User: The target is a bacterial DUF6504 domain-containing protein.

Target sequence: MTFETIDEPIEVITYFDKKQMKPIRFRWRDRAYRVAAINGIWYDIKGRNREYHFHVATRESGSFELIYDSGDFVWKLGRVCLDD

Starting antibody Fv: VH: QVQLLESGGKLVKPGGSLRLSCAASGFTFSSSYMIWIRQAPGKGLEWISYINSDGSKTIYADSLMGRFTISRDNAKNSLYLQMNSLRTEDTAVYYCARDGYKRTGNRVSYSQNGHWGQGTLVTVSS VL: DIVMTQSPLSLPVTPGEPASISCRSSQSLLDDYGFNLLEWYLQKPGQSPQLLIYLASYLKSGVPDRFSGSGSGTDFTLKISRVEAEDAGVYYCMQIYEWPRTFGGGTKVEIK

Predicted structure:
Amino acid sequence: MTFETIDEPIEVITYFDKKQMKPIRFRWRDRAYRVAAINGIWYDIKGRNREYHFHVATRESGSFELIYDSGDFVWKLGRVCLDD
Amino acid sequence: QVQLLESGGKLVKPGGSLRLSCAASGFTFSSSYMIWIRQAPGKGLEWISYINSDGSKTIYADSLMGRFTISRDNAKNSLYLQMNSLRTEDTAVYYCARDGYKRTGNRVSYSQNGHWGQGTLVTVSS
Amino acid sequence: DIVMTQSPLSLPVTPGEPASISCRSSQSLLDDYGFNLLEWYLQKPGQSPQLLIYLASYLKSGVPDRFSGSGSGTDFTLKISRVEAEDAGVYYCMQIYEWPRTFGGGTKVEIK
Repeated sequence: MTFETIDEPIEVITYFDKKQMKPIRFRWRDRAYRVAAINGIWYDIKGRNREYHFHVATRESGSFELIYDSGDFVWKLGRVCLDD
Repeated sequence: QVQLLESGGKLVKPGGSLRLSCAASGFTFSSSYMIWIRQAPGKGLEWISYINSDGSKTIYADSLMGRFTISRDNAKNSLYLQMNSLRTEDTAVYYCARDGYKRTGNRVSYSQNGHWGQGTLVTVSS
Repeated sequence: DIVMTQSPLSLPVTPGEPASISCRSSQSLLDDYGFNLLEWYLQKPGQSPQLLIYLASYLKSGVPDRFSGSGSGTDFTLKISRVEAEDAGVYYCMQIYEWPRTFGGGTKVEIK
């Protein structure tokens, strides 16, 4: 598996059940991706602004790191692995 | 793929001792939090013990009354449960499991990595 | 210790019909970071428990999407939109909010 660091803004359809968020679909470079599974999450517990890292698999194949910045209320794409 | 294989379960008499082993493969054992859970025949699940990645922290269910010791050998990818002063109430299938939670310094992670072995049966009877 | 209460204890279901299982905790499982620290397991007959759902609503990869989890705080629900024969077994919720981990008493799903 080969991961590439992309670090680009993306648009994400996110479902919120009260505080808990769940990324559902996203667009990257004019292509739409549907989240099939959230394989894990991580975040750091220090600091005021928190980046929430979601490691997802998509129905279109591939693994994506979706990063939500709770301070700026924006998503970006971190690492990507399209080999599967 | 993740595999956990428990061994060492057998029939023992009350007051006896037994050591269970769990062989791990398919994941980085030395960075994983590990737990033991048991299930008495026909009953529900009972968590019994936890050990962190380097073995520096362990926690036990109060019901064990200090009779069990969890340990790990990261060089051998193995988890252990030493059981002493066994009672008939300890009769159960014993599962080792990988916990999905991990904390490294300030980083917290949760994952779908929760995985249980097949179990090994311990029977404590006269 | 956090007490986990499941209902019903037994759930006979006709194939193709929906099923719903409730899990309640004695204290909130919602952490300060917005995650509900609850897992759902299925123990099929003769097998060890298998993870279905973590963080209350995240399906484990490979679990059919007829399974869903919902709820927040103290009240959680697992739903099967259309039960199949392979879904039979005992369902357990487990909190991961604190040590010791604690389980619900189980819900036995039987296919009629």

Reply: Every effect on binding described here is judged from computed structures of the complex, with nothing measured.

User: Numbering each chain sequentially, what does tyrosine in place of light-chain Asp31, in CDR-L1, do?

Reply: It is predicted to diminish binding greatly. Asp31 hydrogen-bonds to target Tyr43, and a bulky ring may not fit there, though the variant cannot be placed reliably enough to tell. The starting design remains the template, the best so far.

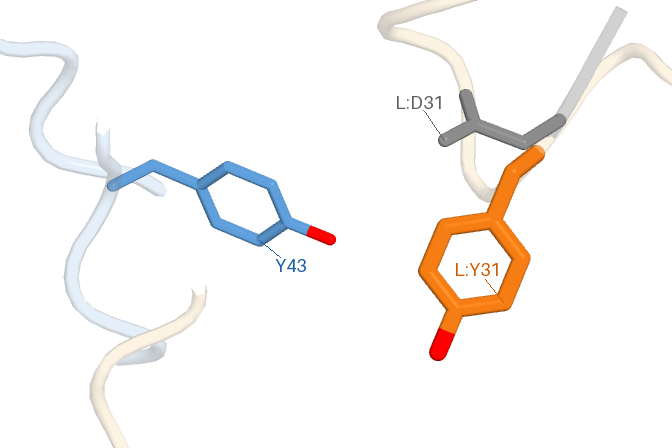
Tyrosine replacing light-chain Asp31 near target Tyr43, with the old side chain gray, the new one orange and target residues blue. Dashes in these pictures mark polar contacts in a single prediction; the discussion ignores those that don't recur across predictions.

User: What about isoleucine in place of light-chain Tyr54, in the framework?

Reply: Predicted affinity is higher, and this becomes the template. The tyrosine hydrogen-bonds to the backbone of target Ile38, Asn39 and Gly40, which isoleucine only grazes. However, light-chain Leu59 and Ser61 gain hydrogen bonds to target Ile38 and Asn39 respectively, and light-chain Tyr58 reaches target Phe54. The smaller residue may let CDR-L2 settle closer.

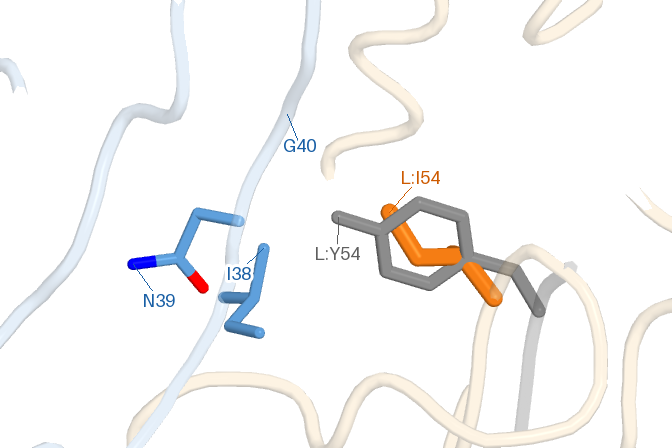
Isoleucine replacing light-chain Tyr54, with target Ile38, Asn39 and Gly40.

User: And valine in place of light-chain Leu59, in CDR-L2?

Reply: Predicted affinity is essentially unchanged, so the template stays. Either residue bonds to target Ile38 backbone to backbone, which probably explains the tolerance. Light-chain Ser57 loses its hydrogen bond to target Lys22 at no evident cost.

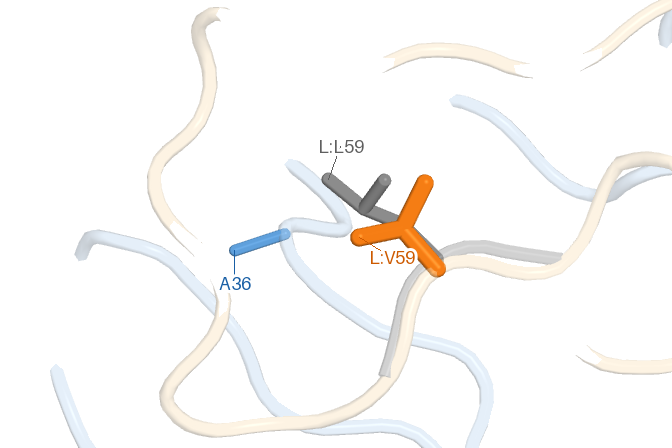
Valine replacing light-chain Leu59, with target Ala36.

User: The next step puts methionine in place of heavy-chain Arg107, isoleucine in place of heavy-chain Val108 and isoleucine in place of light-chain Leu59.

Reply: Predicted affinity is far lower, and the mutations are dropped. In CDR-H3, Arg107 lies against target Trp42 and forms a salt bridge with target Asp44, while Val108 touches target Tyr43 and Ile45. Methionine cannot supply that charge, but with three mutations and no dependable structure, the cause is uncertain.

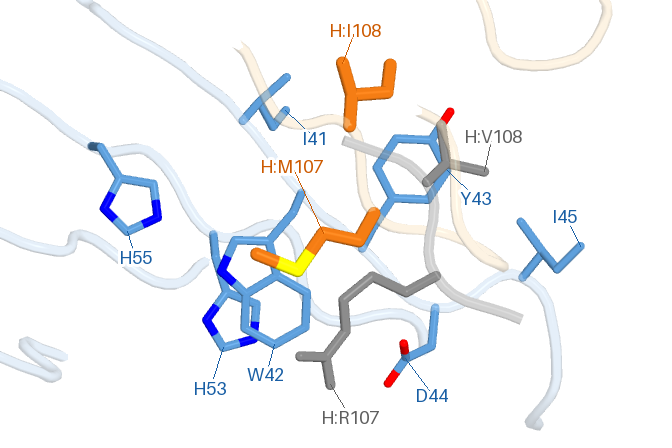
Methionine at heavy-chain 107 and isoleucine at 108, overlaid on the template's pose near target Trp42, Tyr43, Asp44 and Ile45.

User: What about tyrosine in place of both heavy-chain Val108 and Ser109, with aspartate in place of heavy-chain Gln112?

Reply: This is predicted to diminish binding sharply, so the template stands. Val108 pairs with the backbone of target Tyr43, Ser109 rests on target Trp42, and Gln112 skims target Asn39. Added bulk might disrupt the strand pairing, but no trustworthy arrangement emerges to show it.

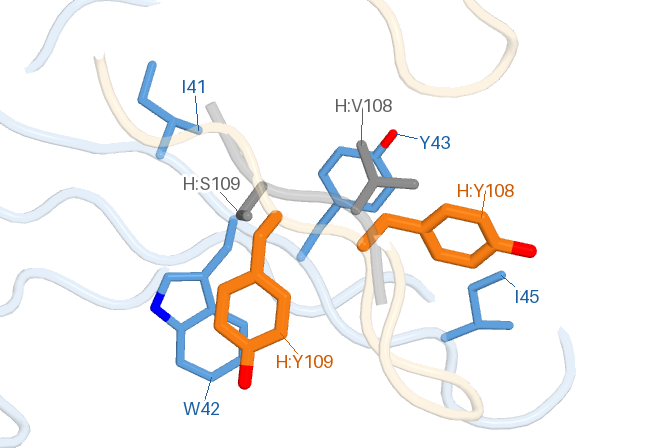
Tyrosines at heavy-chain 108 and 109, with target Ile41, Trp42, Tyr43 and Ile45.

User: Within light-chain CDR-L2, what about glutamine in place of Leu55, leucine in place of Tyr58 and leucine in place of Ser61?

Reply: Predicted affinity falls steeply, and none is kept. In the template, Leu55 hydrogen-bonds to target Gln20 and Ser61 to target Asn39, while Tyr58 bonds to the backbone of target Met21 and covers target Lys22, Ile38 and Phe54. Leucines cannot make side-chain hydrogen bonds, which may matter, though the variant's position is unresolved.

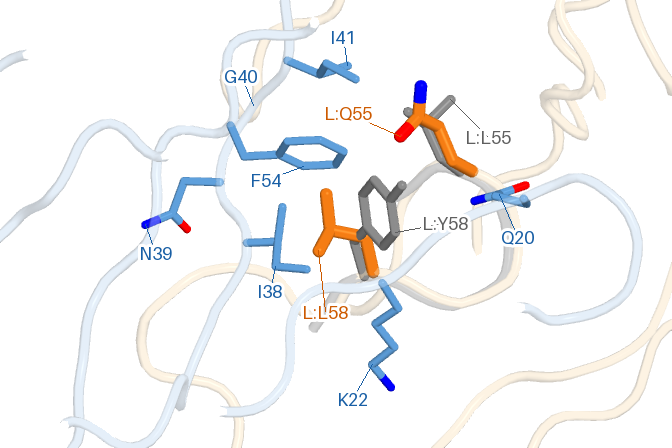
Glutamine at light-chain 55 and leucine at 58, superimposed on the template's pose near target Gln20, Lys22, Ile38 and Phe54.

User: And lysine in place of light-chain Ile54?

Reply: The mutation is predicted to diminish binding greatly, so isoleucine stays. Lysine finds no lasting partner where isoleucine brushes target Ile38 to Gly40, and light-chain Ser61 loses its hydrogen bonds to target Asn39. An unpaired charge probably suits this spot poorly.

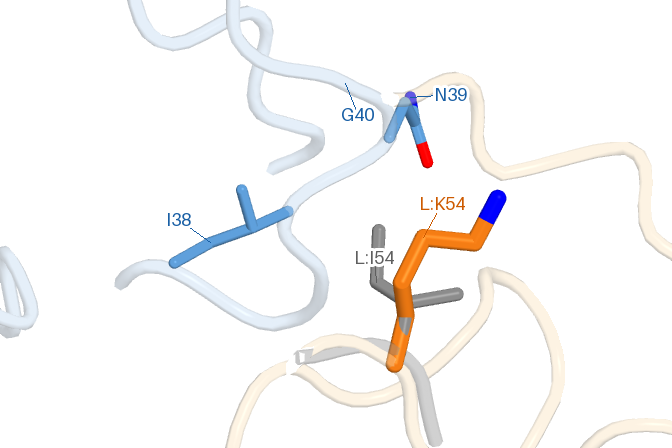
Lysine replacing light-chain Ile54, with target Ile38, Asn39 and Gly40.

User: What about asparagine in place of heavy-chain Gln112, asparagine in place of light-chain Asp31 and leucine in place of light-chain Ser57?

Reply: Together they are predicted to boost binding, giving a new template. Asn112 hydrogen-bonds to target Asn39 and Asn31 to target Tyr43, where their predecessors had only glancing contact in the previous template. Leu57 trades a hydrogen bond to target Lys22 for packing against target Asp17 and Gln20. Light-chain Phe35 also reaches target Phe54. The credit cannot be divided among the three.

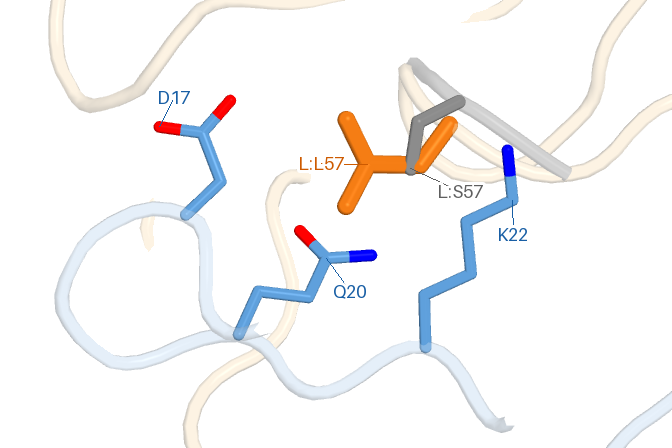
Leucine replacing light-chain Ser57, with target Asp17, Gln20 and Lys22.

User: What does lysine in place of light-chain Phe35, in CDR-L1, do?

Reply: Predicted affinity is much lower, so phenylalanine is retained. Its ring nestles among target Gln20, Ile41, Tyr43, Tyr52 and Phe54. The variant has no reliable placement, but a flexible, charged side chain is presumably a poor match for this largely hydrophobic, aromatic patch.

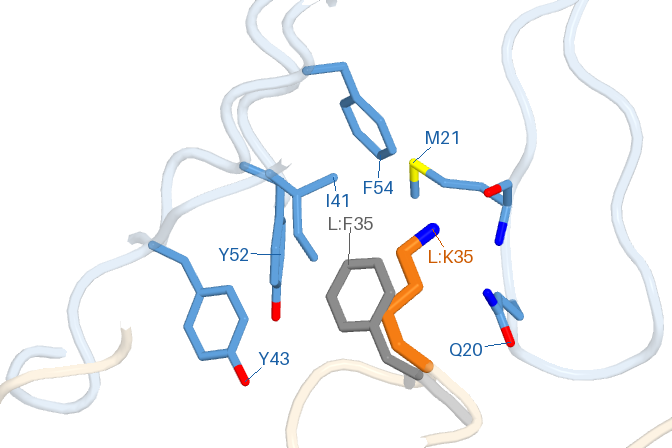
Lysine at light-chain 35, overlaid on the template's pose among target Gln20, Ile41, Tyr43, Tyr52 and Phe54.

User: And phenylalanine in place of light-chain Leu55?

Reply: It is predicted to diminish binding severely and is discarded. Both residues touch target Ile41 and bond through their backbone to target Gln20. Elsewhere, heavy-chain Tyr110 loses its packing against target Ile41, heavy-chain Asn112 a hydrogen bond to target Asn39, and light-chain Leu30 its contact with target Lys19. The larger ring may nudge its neighbors out of place.

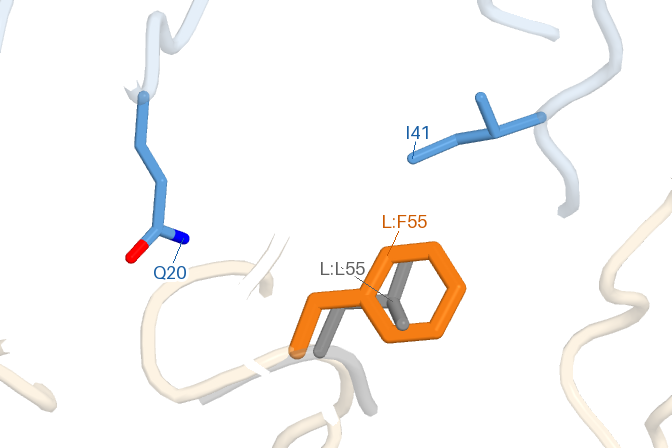
Phenylalanine replacing light-chain Leu55, with target Gln20 and Ile41.

User: The next step has aspartate in place of heavy-chain Asn112, serine in place of light-chain Leu57 and isoleucine in place of light-chain Tyr58.

Reply: Predicted affinity is lower, and the template holds. Asp112 preserves the bonds to target Asn39, and Ser57 swaps packing for hydrogen bonds to target Gln20 and Lys22. Ile58 touches only target Ile38, giving up tyrosine's contacts with target Gln20, Met21, Lys22, Ile41 and Phe54. That loss is a plausible cause, though it is not isolated.

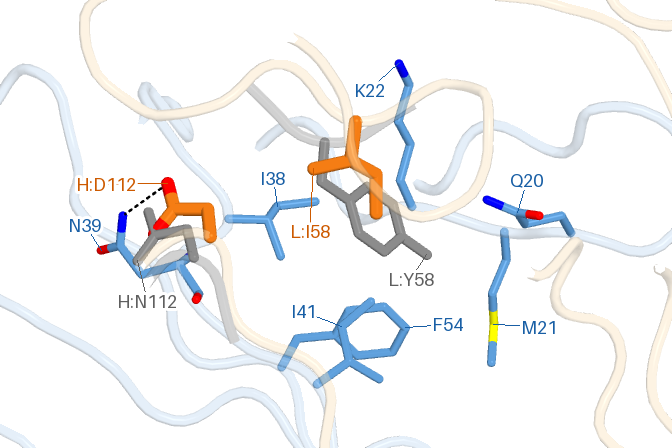
Isoleucine at light-chain 58 and aspartate at heavy-chain 112, with target Gln20, Lys22, Ile38, Asn39 and Phe54.

User: What about glycine in place of heavy-chain Arg103, threonine in place of heavy-chain Ser109 and histidine in place of light-chain Phe35?

Reply: The set is predicted to diminish binding greatly and is left behind. Arg103 hardly reaches target Ile45, and Ser109 sits against target Trp42. Polar histidine may suit Phe35's hydrophobic patch poorly, while glycine could loosen CDR-H3. The modelled complex is too uncertain to say which.

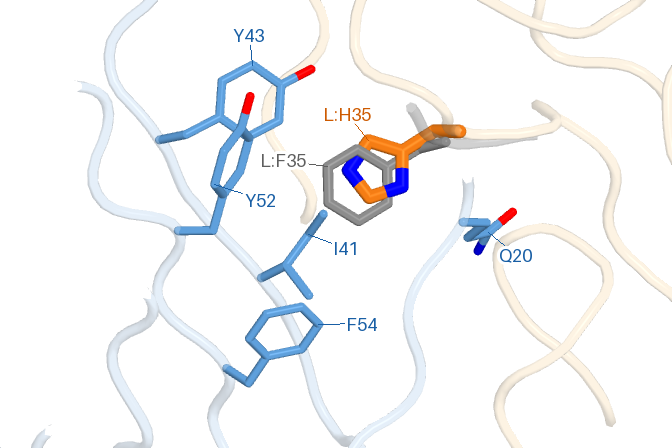
Histidine at light-chain 35, laid over the template's pose near target Ile41, Tyr43, Tyr52 and Phe54.

User: And serine in place of heavy-chain Asn112, asparagine in place of light-chain Gly34 and glutamine in place of light-chain Leu59?

Reply: Predicted affinity is higher, and all three enter the template. Ser112 keeps the contacts with target Asn39 and adds a hydrogen bond to its backbone. Asn34 leans on target Lys19, which glycine scarcely met, and Gln59 maintains the backbone bond to target Ile38. Either new contact could contribute.

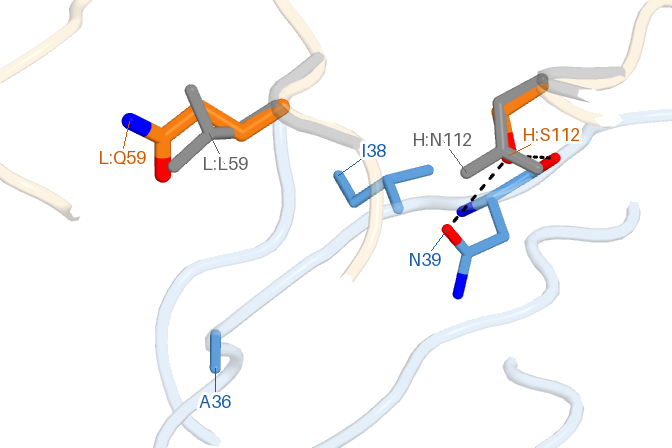
Serine at heavy-chain 112 and glutamine at light-chain 59, with target Ala36, Ile38 and Asn39.

User: What about aspartate in place of heavy-chain Asn106, in CDR-H3?

Reply: Predicted binding is about level, so asparagine stays. Aspartate keeps the backbone bond to target Ile45 and the contact with target Lys46, but no longer packs against Ile45. Despite the opposite charges, no salt bridge with Lys46 appears.

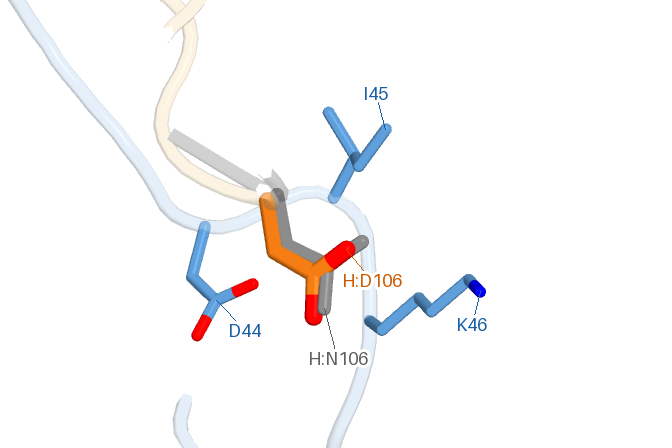
Aspartate replacing heavy-chain Asn106, with target Asp44, Ile45 and Lys46.

User: In the light chain, what about phenylalanine in place of Tyr33, leucine in place of Phe35 and tyrosine in place of Leu55?

Reply: Predicted affinity is far lower, leaving the template unchanged. Phe33 keeps target Tyr43 but loses target Ile45 and Tyr52. Leu35 loses all of the target's aromatic rings, and Tyr55 leaves target Ile41. CDR-H3 also slips along the target strand: heavy-chain Asn106 pairs with target Tyr43 instead of Ile45, and heavy-chain Arg107 loses its salt bridge. This suggests that light-chain packing helps hold that loop in register.

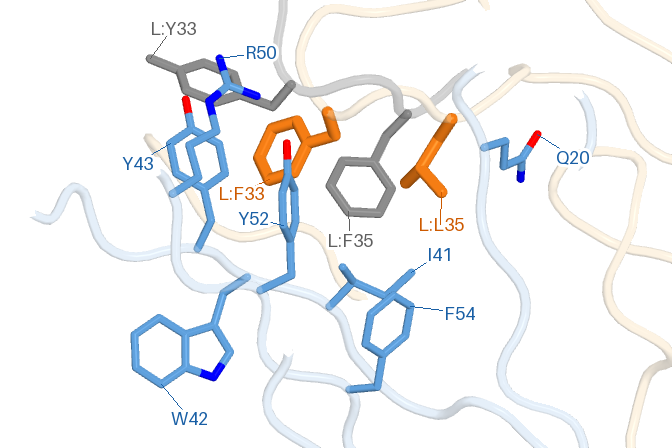
Phenylalanine at light-chain 33 and leucine at 35, with target Ile41, Tyr43, Tyr52 and Phe54.

User: Also in the light chain, what about valine in place of Tyr33, aspartate in place of Tyr58 and arginine in place of Ser61?

Reply: These are predicted to diminish binding drastically, and none carries forward. Tyr33 covers target Tyr43, Ile45 and Tyr52, Tyr58 spans target Ile38, Ile41 and Phe54, and Ser61 bonds to target Asn39. Removing both rings probably sacrifices much hydrophobic contact, although no credible structure is available to check.

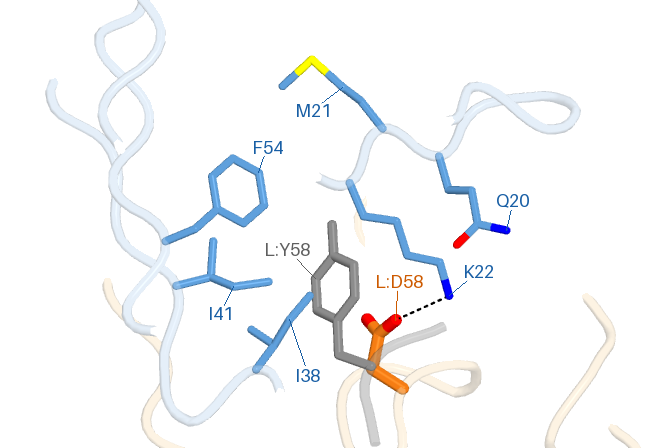
Aspartate replacing light-chain Tyr58, with target Lys22, Ile38, Ile41 and Phe54.

User: And leucine in place of heavy-chain Arg107, methionine in place of light-chain Leu57 and isoleucine in place of light-chain Gln59?

Reply: Predicted affinity drops a long way, so the template remains. Leu57 lies against target Asp17, Gln20 and Lys22, Gln59 bonds to target Ile38, and Arg107 pairs with target Asp44. The variant cannot be positioned with confidence. Both steps that remove Arg107's charge also put isoleucine at light-chain 59, so either could be responsible.

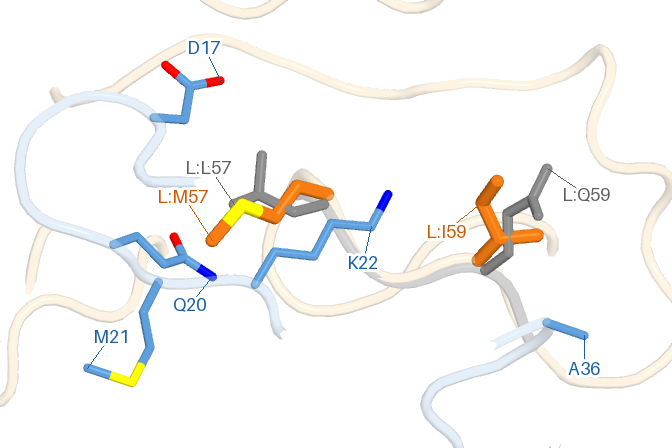
Methionine at light-chain 57 and isoleucine at 59, overlaid on the template's pose near target Asp17, Gln20, Lys22 and Ala36.

User: What about tyrosine in place of heavy-chain Ser109, phenylalanine in place of light-chain Tyr33 and tyrosine in place of light-chain Ile54?

Reply: Predicted affinity is much the same, and the template is kept. Tyr109 still rests on target Trp42. Phe33 loses the hydrogen bond to target Ile45 but keeps its packing and adds target Arg50. Tyr54 restores bonds to the backbone of target Ile38 to Gly40, while heavy-chain Ser112 loses some contact with target Asn39. Gains and losses may cancel, but Tyr109 and Phe33 appear tolerable in this combination.

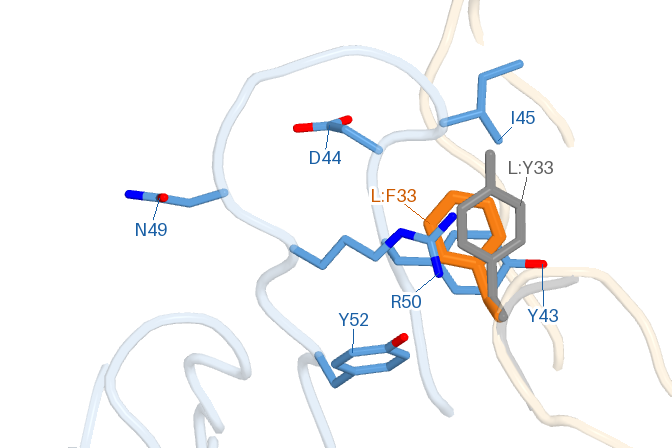
Phenylalanine replacing light-chain Tyr33, with target Tyr43, Ile45, Arg50 and Tyr52.

User: Which design comes out best overall?

Reply: The current template, with heavy-chain Ser112 and light-chain Asn31, Asn34, Ile54, Leu57 and Gln59. Its interface is modelled with confidence, and its predicted affinity is far higher than the starting design's.

Its sequence: VH: QVQLLESGGKLVKPGGSLRLSCAASGFTFSSSYMIWIRQAPGKGLEWISYINSDGSKTIYADSLMGRFTISRDNAKNSLYLQMNSLRTEDTAVYYCARDGYKRTGNRVSYSSNGHWGQGTLVTVSS VL: DIVMTQSPLSLPVTPGEPASISCRSSQSLLNDYNFNLLEWYLQKPGQSPQLLIILALYQKSGVPDRFSGSGSGTDFTLKISRVEAEDAGVYYCMQIYEWPRTFGGGTKVEIK

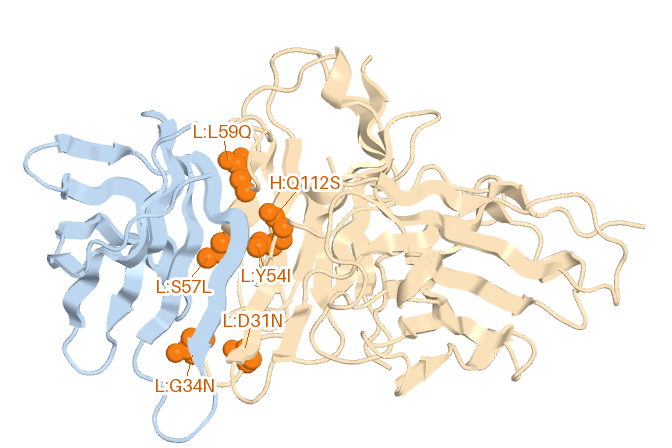
The whole final complex, with the target pale blue, the binder pale orange and side chains that differ from the start as orange spheres.

User: What does this target want from a binder?

Reply: The predictions favor backbone pairing of heavy-chain 106, 108, 110 and 112 with target Ile45, Tyr43, Ile41 and Asn39. The best design has a small polar residue at heavy-chain 112 and arginine at 107, facing target Asp44, though neither is tested alone.

In the light chain, they favor aromatic rings at 33, 35 and 58 over the patch formed by target Ile38, Ile41, Tyr43, Ile45, Tyr52 and Phe54. Leucine suits light-chain 55, a compact hydrogen-bonding residue suits 31, and isoleucine suits 54, though tyrosine can serve there in combination. Light-chain 59 binds through its backbone and accepts leucine, valine or glutamine.

The predictions argue against lysine at light-chain 35 or 54, bulky rings at light-chain 31 or 55, and combinations that strip the rings from light-chain 35 or 58.